# Nanobody design review: Death-on-curing protein

The starting design is a 125-residue nanobody with no dependable placement on its target, the Death-on-curing protein from Pseudomonadota. All structures and binding outcomes here are computed, not measured.

Target sequence: MSSWRWIRADLVYAVHEIQLARHGGLDGIRDKNAVESALARPEQLDAYGNPKPDTADLAAAYAYGFARNHGFSDGNKRTAWVIARVFLADNGLSLQFSEIDAIHTMESVANGSLEEKQLADWFRQRIV

Starting design: QVQLQESGGGLVQPGGSLRLSCAASGFTFSTYLMSWVRQAPGEGREWVSYISPRGSVKYYADSVKGRFTIARDNVKNTLYLLMDSLKSDDTAVYYCARANFELVGGDRWSPLDVWGQGTQVTVSS

The two are predicted to dock like this:
Amino acid sequence: MSSWRWIRADLVYAVHEIQLARHGGLDGIRDKNAVESALARPEQLDAYGNPKPDTADLAAAYAYGFARNHGFSDGNKRTAWVIARVFLADNGLSLQFSEIDAIHTMESVANGSLEEKQLADWFRQRIV
Amino acid sequence: QVQLQESGGGLVQPGGSLRLSCAASGFTFSTYLMSWVRQAPGEGREWVSYISPRGSVKYYADSVKGRFTIARDNVKNTLYLLMDSLKSDDTAVYYCARANFELVGGDRWSPLDVWGQGTQVTVSS
């Protein structure tokens, strides 16, 4: 039985609204199933994964899923980053990183040059 | 200076109602997600409700859904929580909190970065 505080769908939509309000872009949900799939994957990984995922694996699953699944018309990358950060913070963890490094990393996830496992390693090295 | 100040708490009988207010100053209130968080004696903090900047997305904890209503007035820079059908389990200190869901923040970032001092709500017969 998992003890993690999981990200709720309502929070994802609220975060996305904030990203559009601050940065512009097309409003709307392109694919609700993609949003739900990105939410479900970390919980499925925790329930069935072998080896059992750590918090870095779960944060990466969130960020990778939202950055890659195109659930929103715009703002997927920024939403992905914030959701991963909220997951870590809600579970009592802090992240130490440079802004430029974080931006570059999330761009690499979005364009396909960084895989989910590599993103997990990136988080693992920066969780404090 | 960024500040949040709660008011409207008090003692109420079961089944009663209260309206909490949170006055915000020192930041552009209309661009932030705002939250109500409560803490009962001896318990952790519970995210009771939040509302997106334009009010298009609202969340309620299952324990309060159907009884509590969150609202905001972006002209008056005020967040509200209307609490109806209050139960003894609703007894807690209620905090207004501002979300910080930006990429910026570095190593001391928290999703709720500004908190009020809280207002006590006590439901007892």

Numbering is sequential along each chain, and residues are the binder's unless marked as the target's. Each candidate is built on and compared with the working design, the best so far.

## Ser52Lys/Ser56Lys/Val104Glu

Two CDR2 serines become lysines, and a CDR3 valine becomes glutamate. The candidate is predicted to bind more loosely than the starting design and is dropped. Its placement also remains uncertain, so contacts cannot explain the loss.

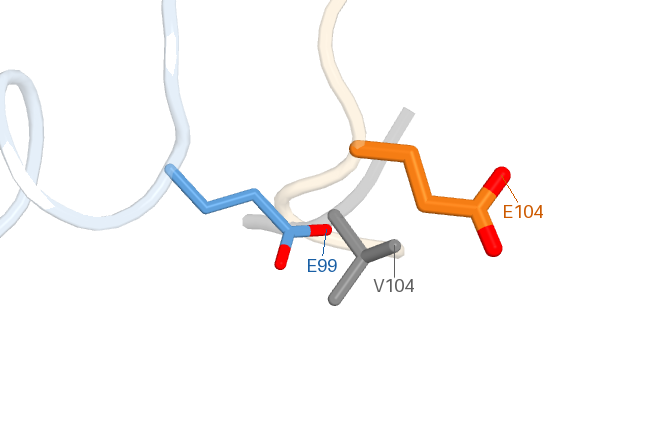
Val104Glu near target Glu99, with the old side chain gray, the new one orange and the target blue. Here and below, any dashes link polar atoms that lie close in one sampled model; the description keeps to bonds found in a majority of the models.

## Arg54Lys

This CDR2 replacement exchanges one positive side chain for another. The predicted effect is neutral, and arginine stays. Lys54 rests against target Glu17, with a backbone hydrogen bond to it, and forms a salt bridge with target Asp27. Either base can plausibly serve this acidic patch.

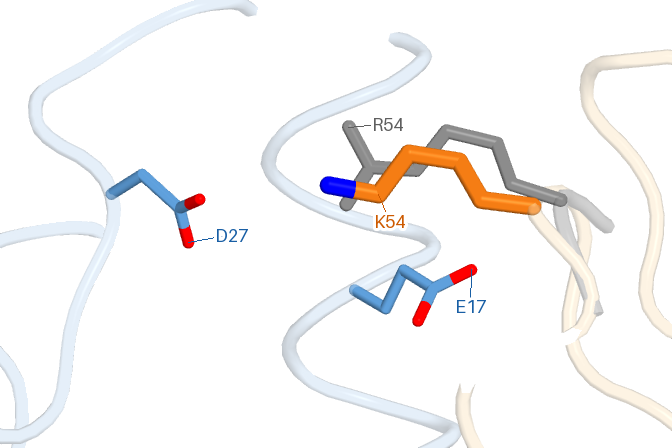
Arg54Lys with target Glu17 and Asp27.

## Val104Thr

Threonine keeps the branched shape of this CDR3 valine but introduces a hydroxyl. Modelled binding is on par with the working design, which keeps valine. Thr104 lies against target Glu99, and its backbone hydrogen bonds to target Arg85, an interaction that needs no hydroxyl.

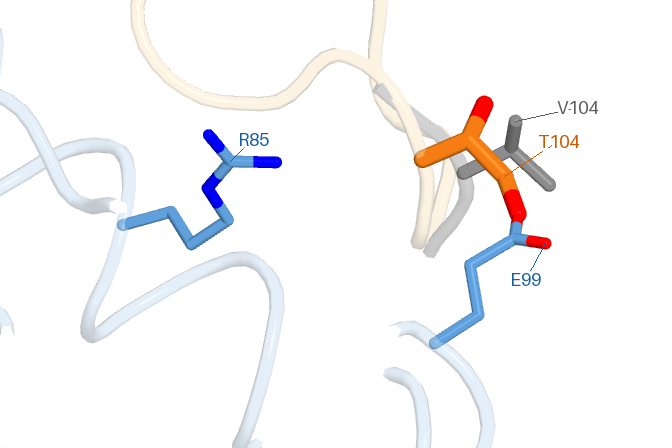
Val104Thr with target Arg85 and Glu99.

## Ser52Tyr/Arg54His

These replacements put two rings into CDR2. They are expected to weaken binding and are not kept. No reliable placement emerges, so added bulk and lost charge are only possible causes.

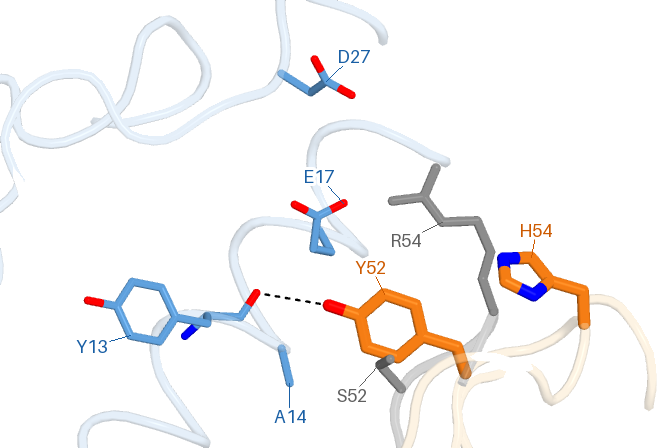
Ser52Tyr/Arg54His with target Tyr13, Ala14, Glu17 and Asp27.

## Ser56Leu

A small polar CDR2 residue becomes larger and hydrophobic. Computed binding is essentially unaffected, and the working design stands. Leu56 leans on target Glu17, apparently adding little.

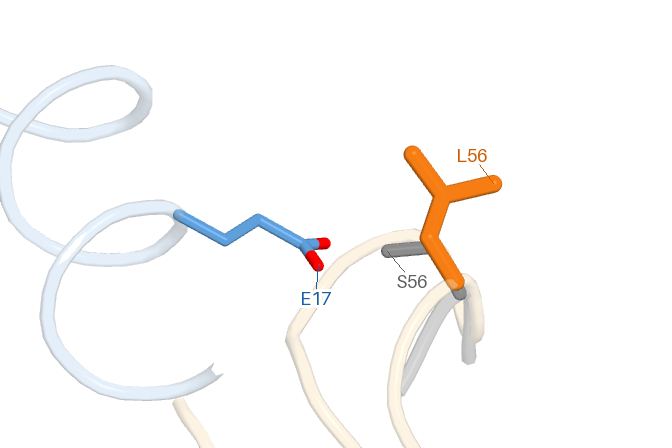
Ser56Leu with target Glu17.

## Tyr50Glu/Tyr59Asn

Two CDR2 tyrosines give way to smaller polar residues. The candidate is expected to underperform the working design and is set aside. Lost aromatic surface may matter, but there is no trustworthy arrangement to confirm it.

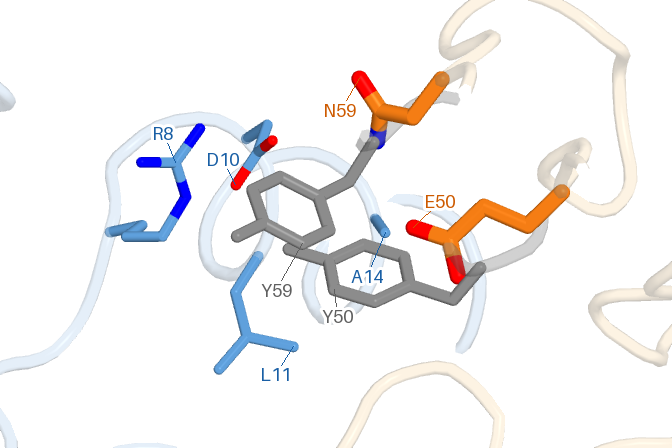
Tyr50Glu/Tyr59Asn with target Arg8, Asp10, Leu11 and Ala14.

## Gly106Asp

A flexible CDR3 glycine gains an acidic side chain. Predicted binding is tighter, and this becomes the working design. The binder now has a defined placement, though Asp106 only grazes target Arg85 and Leu95. Such light contact hardly explains the gain; charge attraction or a less mobile loop might contribute.

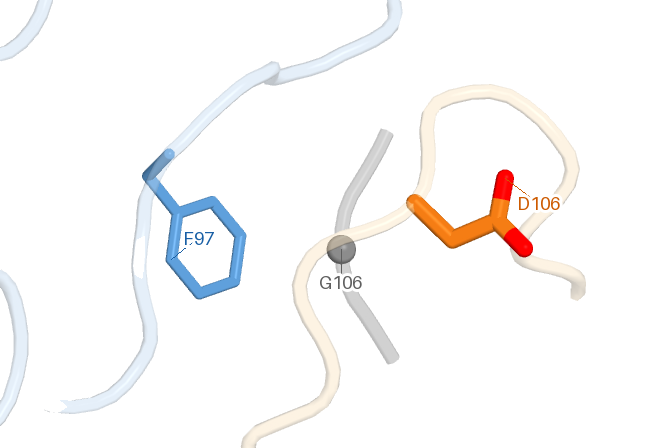
Gly106Asp with target Phe97.

## Leu33Val/Ser52Tyr/Glu102Tyr

In the working design, Leu33 of CDR1 sits against target Ile18, while Ser52 touches target Ala14 and hydrogen bonds to target Glu17. Glu102 of CDR3 has a salt bridge with target Arg22 and a hydrogen bond to target His23. Replacing all three is predicted to be strongly destabilizing for binding, and none is kept. The defined placement disappears. Shortened packing, crowding and a lost charge pair are all plausible causes that cannot be separated here.

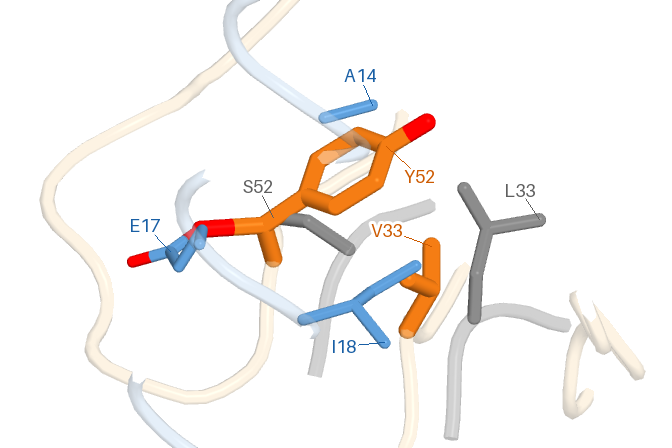
Leu33Val and Ser52Tyr with target Ala14, Glu17 and Ile18.

## Ser56Leu/Leu103Arg

Ser56 hydrogen bonds to target Glu17, and Leu103 of CDR3 lies on target Trp81 and Ile103. With both replaced, computed binding is far stronger, and the pair is carried forward.

Leu56 just brushes target Glu17, and Arg103 has no persistent partner. The binder shifts, however: Val104 settles on target Arg85 and Val86, and Asp106 on target Ser94. Tyr32 and Glu102 stop packing against target Arg22, and Phe101 loses a backbone hydrogen bond to target Gln19. The gain may come from this reseating. The earlier neutral result for Ser56Leu hints at a role for Arg103, but comes from a different background.

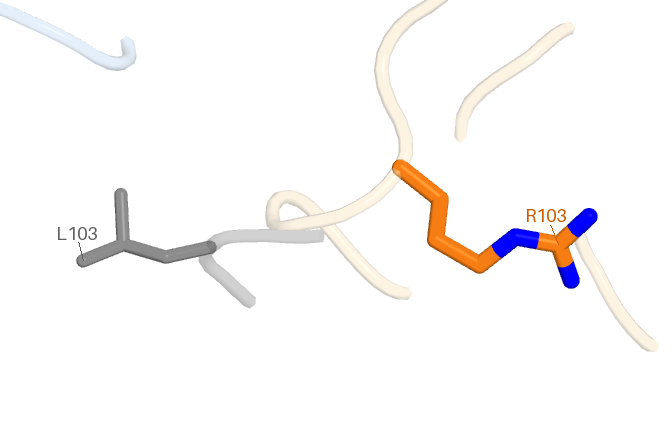
Leu103Arg, with the old binder overlaid on the new pose and no target residue near enough to draw.

## Gly105Asp

Gly105 in CDR3 skims target Ala89, Leu93 and Ser94. Aspartate here is expected to make binding much weaker, so glycine stays. Asp105 makes only glancing contact with target Arg85 and Phe97. Asp106 leaves target Ser94 and Arg108 leaves target Arg5, although CDR1 gains contact with target Arg22. Consecutive aspartates at 105 to 107 may repel one another, or the loop may need a glycine.

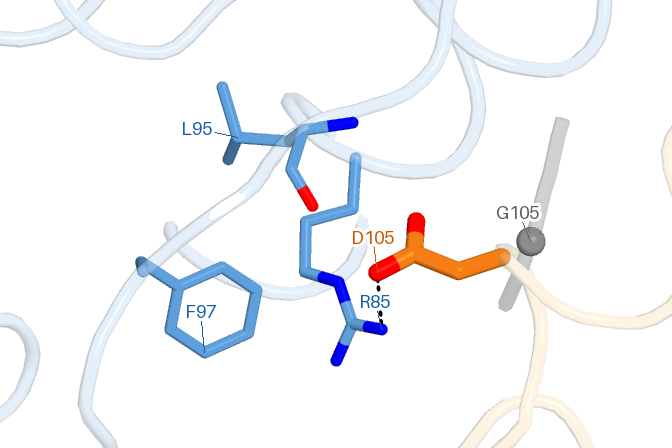
Gly105Asp with target Arg85, Leu95 and Phe97.

## Leu56Ser/Gly105Asp

The same aspartate now comes with a return to serine at 56, where leucine lightly touches target Glu17. Modelled binding is severely compromised, and the candidate is dropped. It has no dependable placement, and serine evidently does not rescue Asp105.

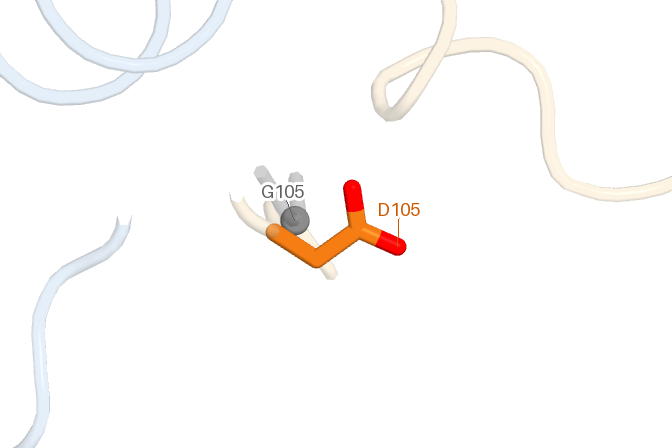
Gly105Asp, with no target residue near enough to draw.

## Gly105His

Histidine replaces the same glycine beside target Ala89, Leu93 and Ser94. The candidate is expected to fall far short of the working design and is not kept. His105 hydrogen bonds to target Trp81 and nestles among target Trp81, Glu99 and Ile103. The binder shifts, pairing Glu102 with target Arg22 but pulling Phe101 off target Leu11 and Val86, and Pro53 off target Glu17. The new contacts seem a poor trade for that packing.

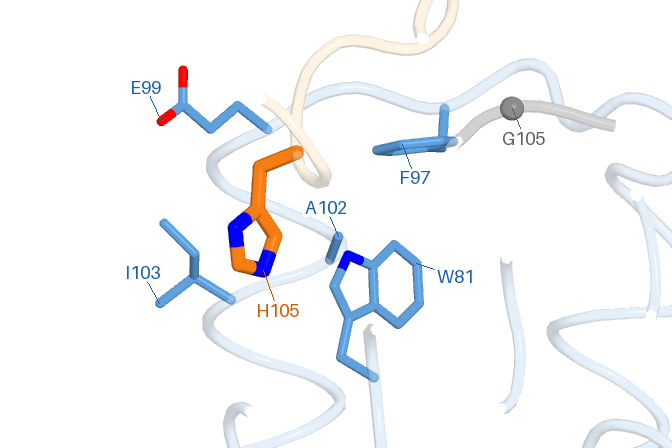
Gly105His with target Trp81, Phe97, Glu99, Ala102 and Ile103, the old binder overlaid on the new pose.

## Gly105Asp/Asp106Gly/Pro111Val

The lightly engaged Gly105 trades places with Asp106, which rests on target Ser94. Pro111, with no lasting target contact, becomes valine. Binding is predicted to be tighter, and all three replacements join the working design.

Asp105 now hydrogen bonds to target Ser94 and the backbone of target Leu95. Gly106 and Asp107 bond backbone to backbone with target Leu93 and Ala89, respectively. Thr31 and Tyr32 engage target Arg22, while Tyr50 lets go of target Leu11. Since Gly105Asp alone fares badly, the neighbouring glycine may let the loop bend to place the aspartate. Val111 has no steady contact but could also affect loop shape.

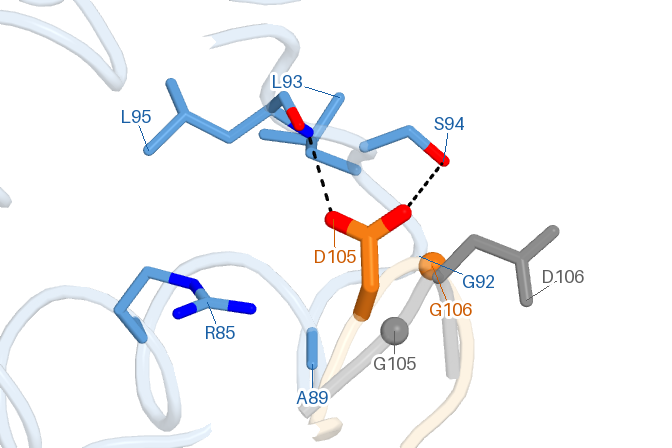
Gly105Asp and Asp106Gly with target Arg85, Ala89, Gly92, Leu93, Ser94 and Leu95.

## Thr31Glu/Ser52Lys/Lys58Tyr

Thr31 has a backbone hydrogen bond to target Arg22, Ser52 sits at target Ala14 and Glu17, and Lys58 grazes target Asp10. The predicted effect of replacing them is a large loss of binding, so the working design stands. Placement becomes uncertain. Every candidate that enlarges Ser52 loses ground, suggesting a tight space, though none changes it alone.

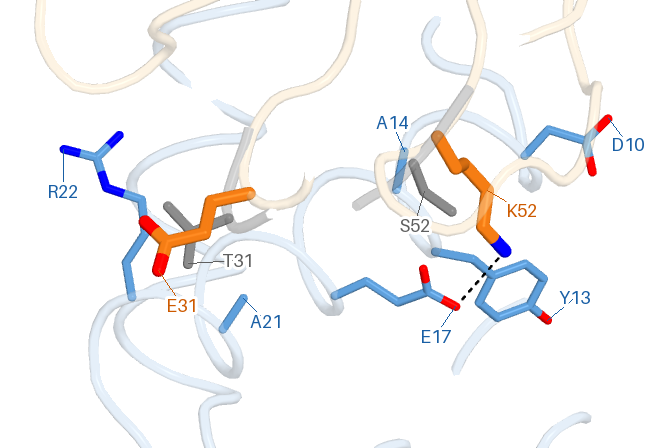
Thr31Glu and Ser52Lys with target Asp10, Tyr13, Ala14, Glu17, Ala21 and Arg22.

## Asp105Phe

Phenylalanine replaces the aspartate that hydrogen bonds to target Ser94 and Leu95. Modelled binding is weaker, and aspartate stays. Phe105 only brushes target Ala89 and Ser94. Gly106 gains a backbone hydrogen bond to target Ser94, but the previous backbone bonds of Thr31, Gly106 and Asp107 go. The aspartate probably holds this loop in register as a nonpolar ring cannot.

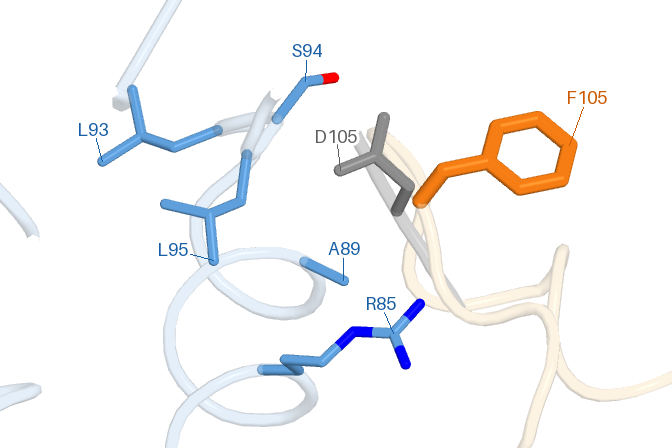
Asp105Phe with target Arg85, Ala89, Leu93, Ser94 and Leu95.

## Thr31Gln

Glutamine lengthens the CDR1 residue whose backbone bonds to target Arg22. This is expected to make little difference to binding, and threonine stays. Gln31 loses that bond and skims target Ile18 and Ala21, while Pro53 gains packing on target Ala21. The changes may roughly cancel.

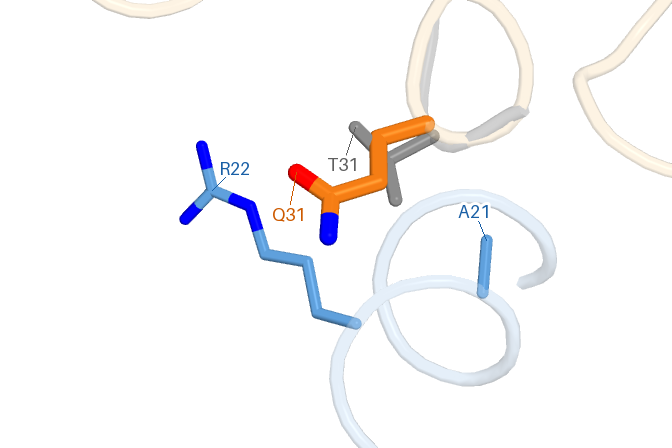
Thr31Gln with target Ala21 and Arg22.

## Ser56Leu/Leu103Arg/Gly105Asp/Pro111Val in the complex

The best design carries these four replacements, with position 106 back at glycine. It has a confidently modelled interface and is predicted to bind far better than the start.

Final design: QVQLQESGGGLVQPGGSLRLSCAASGFTFSTYLMSWVRQAPGEGREWVSYISPRGLVKYYADSVKGRFTIARDNVKNTLYLLMDSLKSDDTAVYYCARANFERVDGDRWSVLDVWGQGTQVTVSS

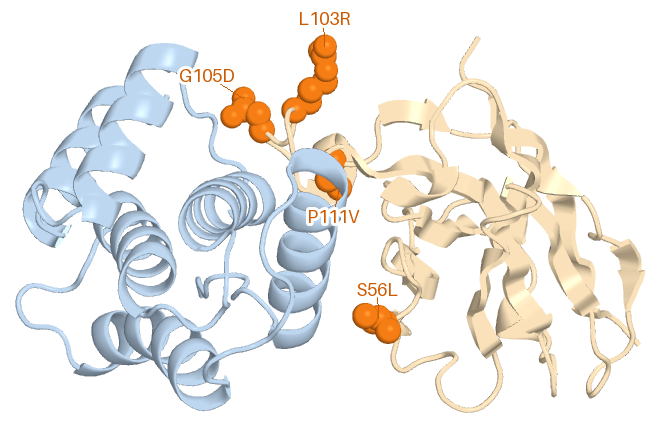
The final complex, with the target pale blue, the binder pale orange and side chains that differ from the start as orange spheres.

## What the target wants

The predictions favor a hydrophobic centre: aromatic Phe101 on target Leu11, Val15, Ile18, Val82 and Val86, flanked by Leu33 on target Ile18 and Val104 on target Arg85 and Val86. In CDR2 they favor a small hydrogen-bonding residue at 52 and a positive one at 54, facing target Glu17 and Asp27.

Along target residues 89 to 95, they favor polar and backbone pairing, with Asp105 followed by Gly106 in a loop that also carries Arg103 and Val111. Those last two make no steady contact, so any benefit is probably indirect. Position 31 tolerates glutamine.

The predictions argue against rings at 105, against Asp105 without its accompanying loop changes, and against shifts that loosen Phe101. Less certainly, because those replacements come in groups, they also disfavor bulk at 52 and losing both Tyr50 and Tyr59.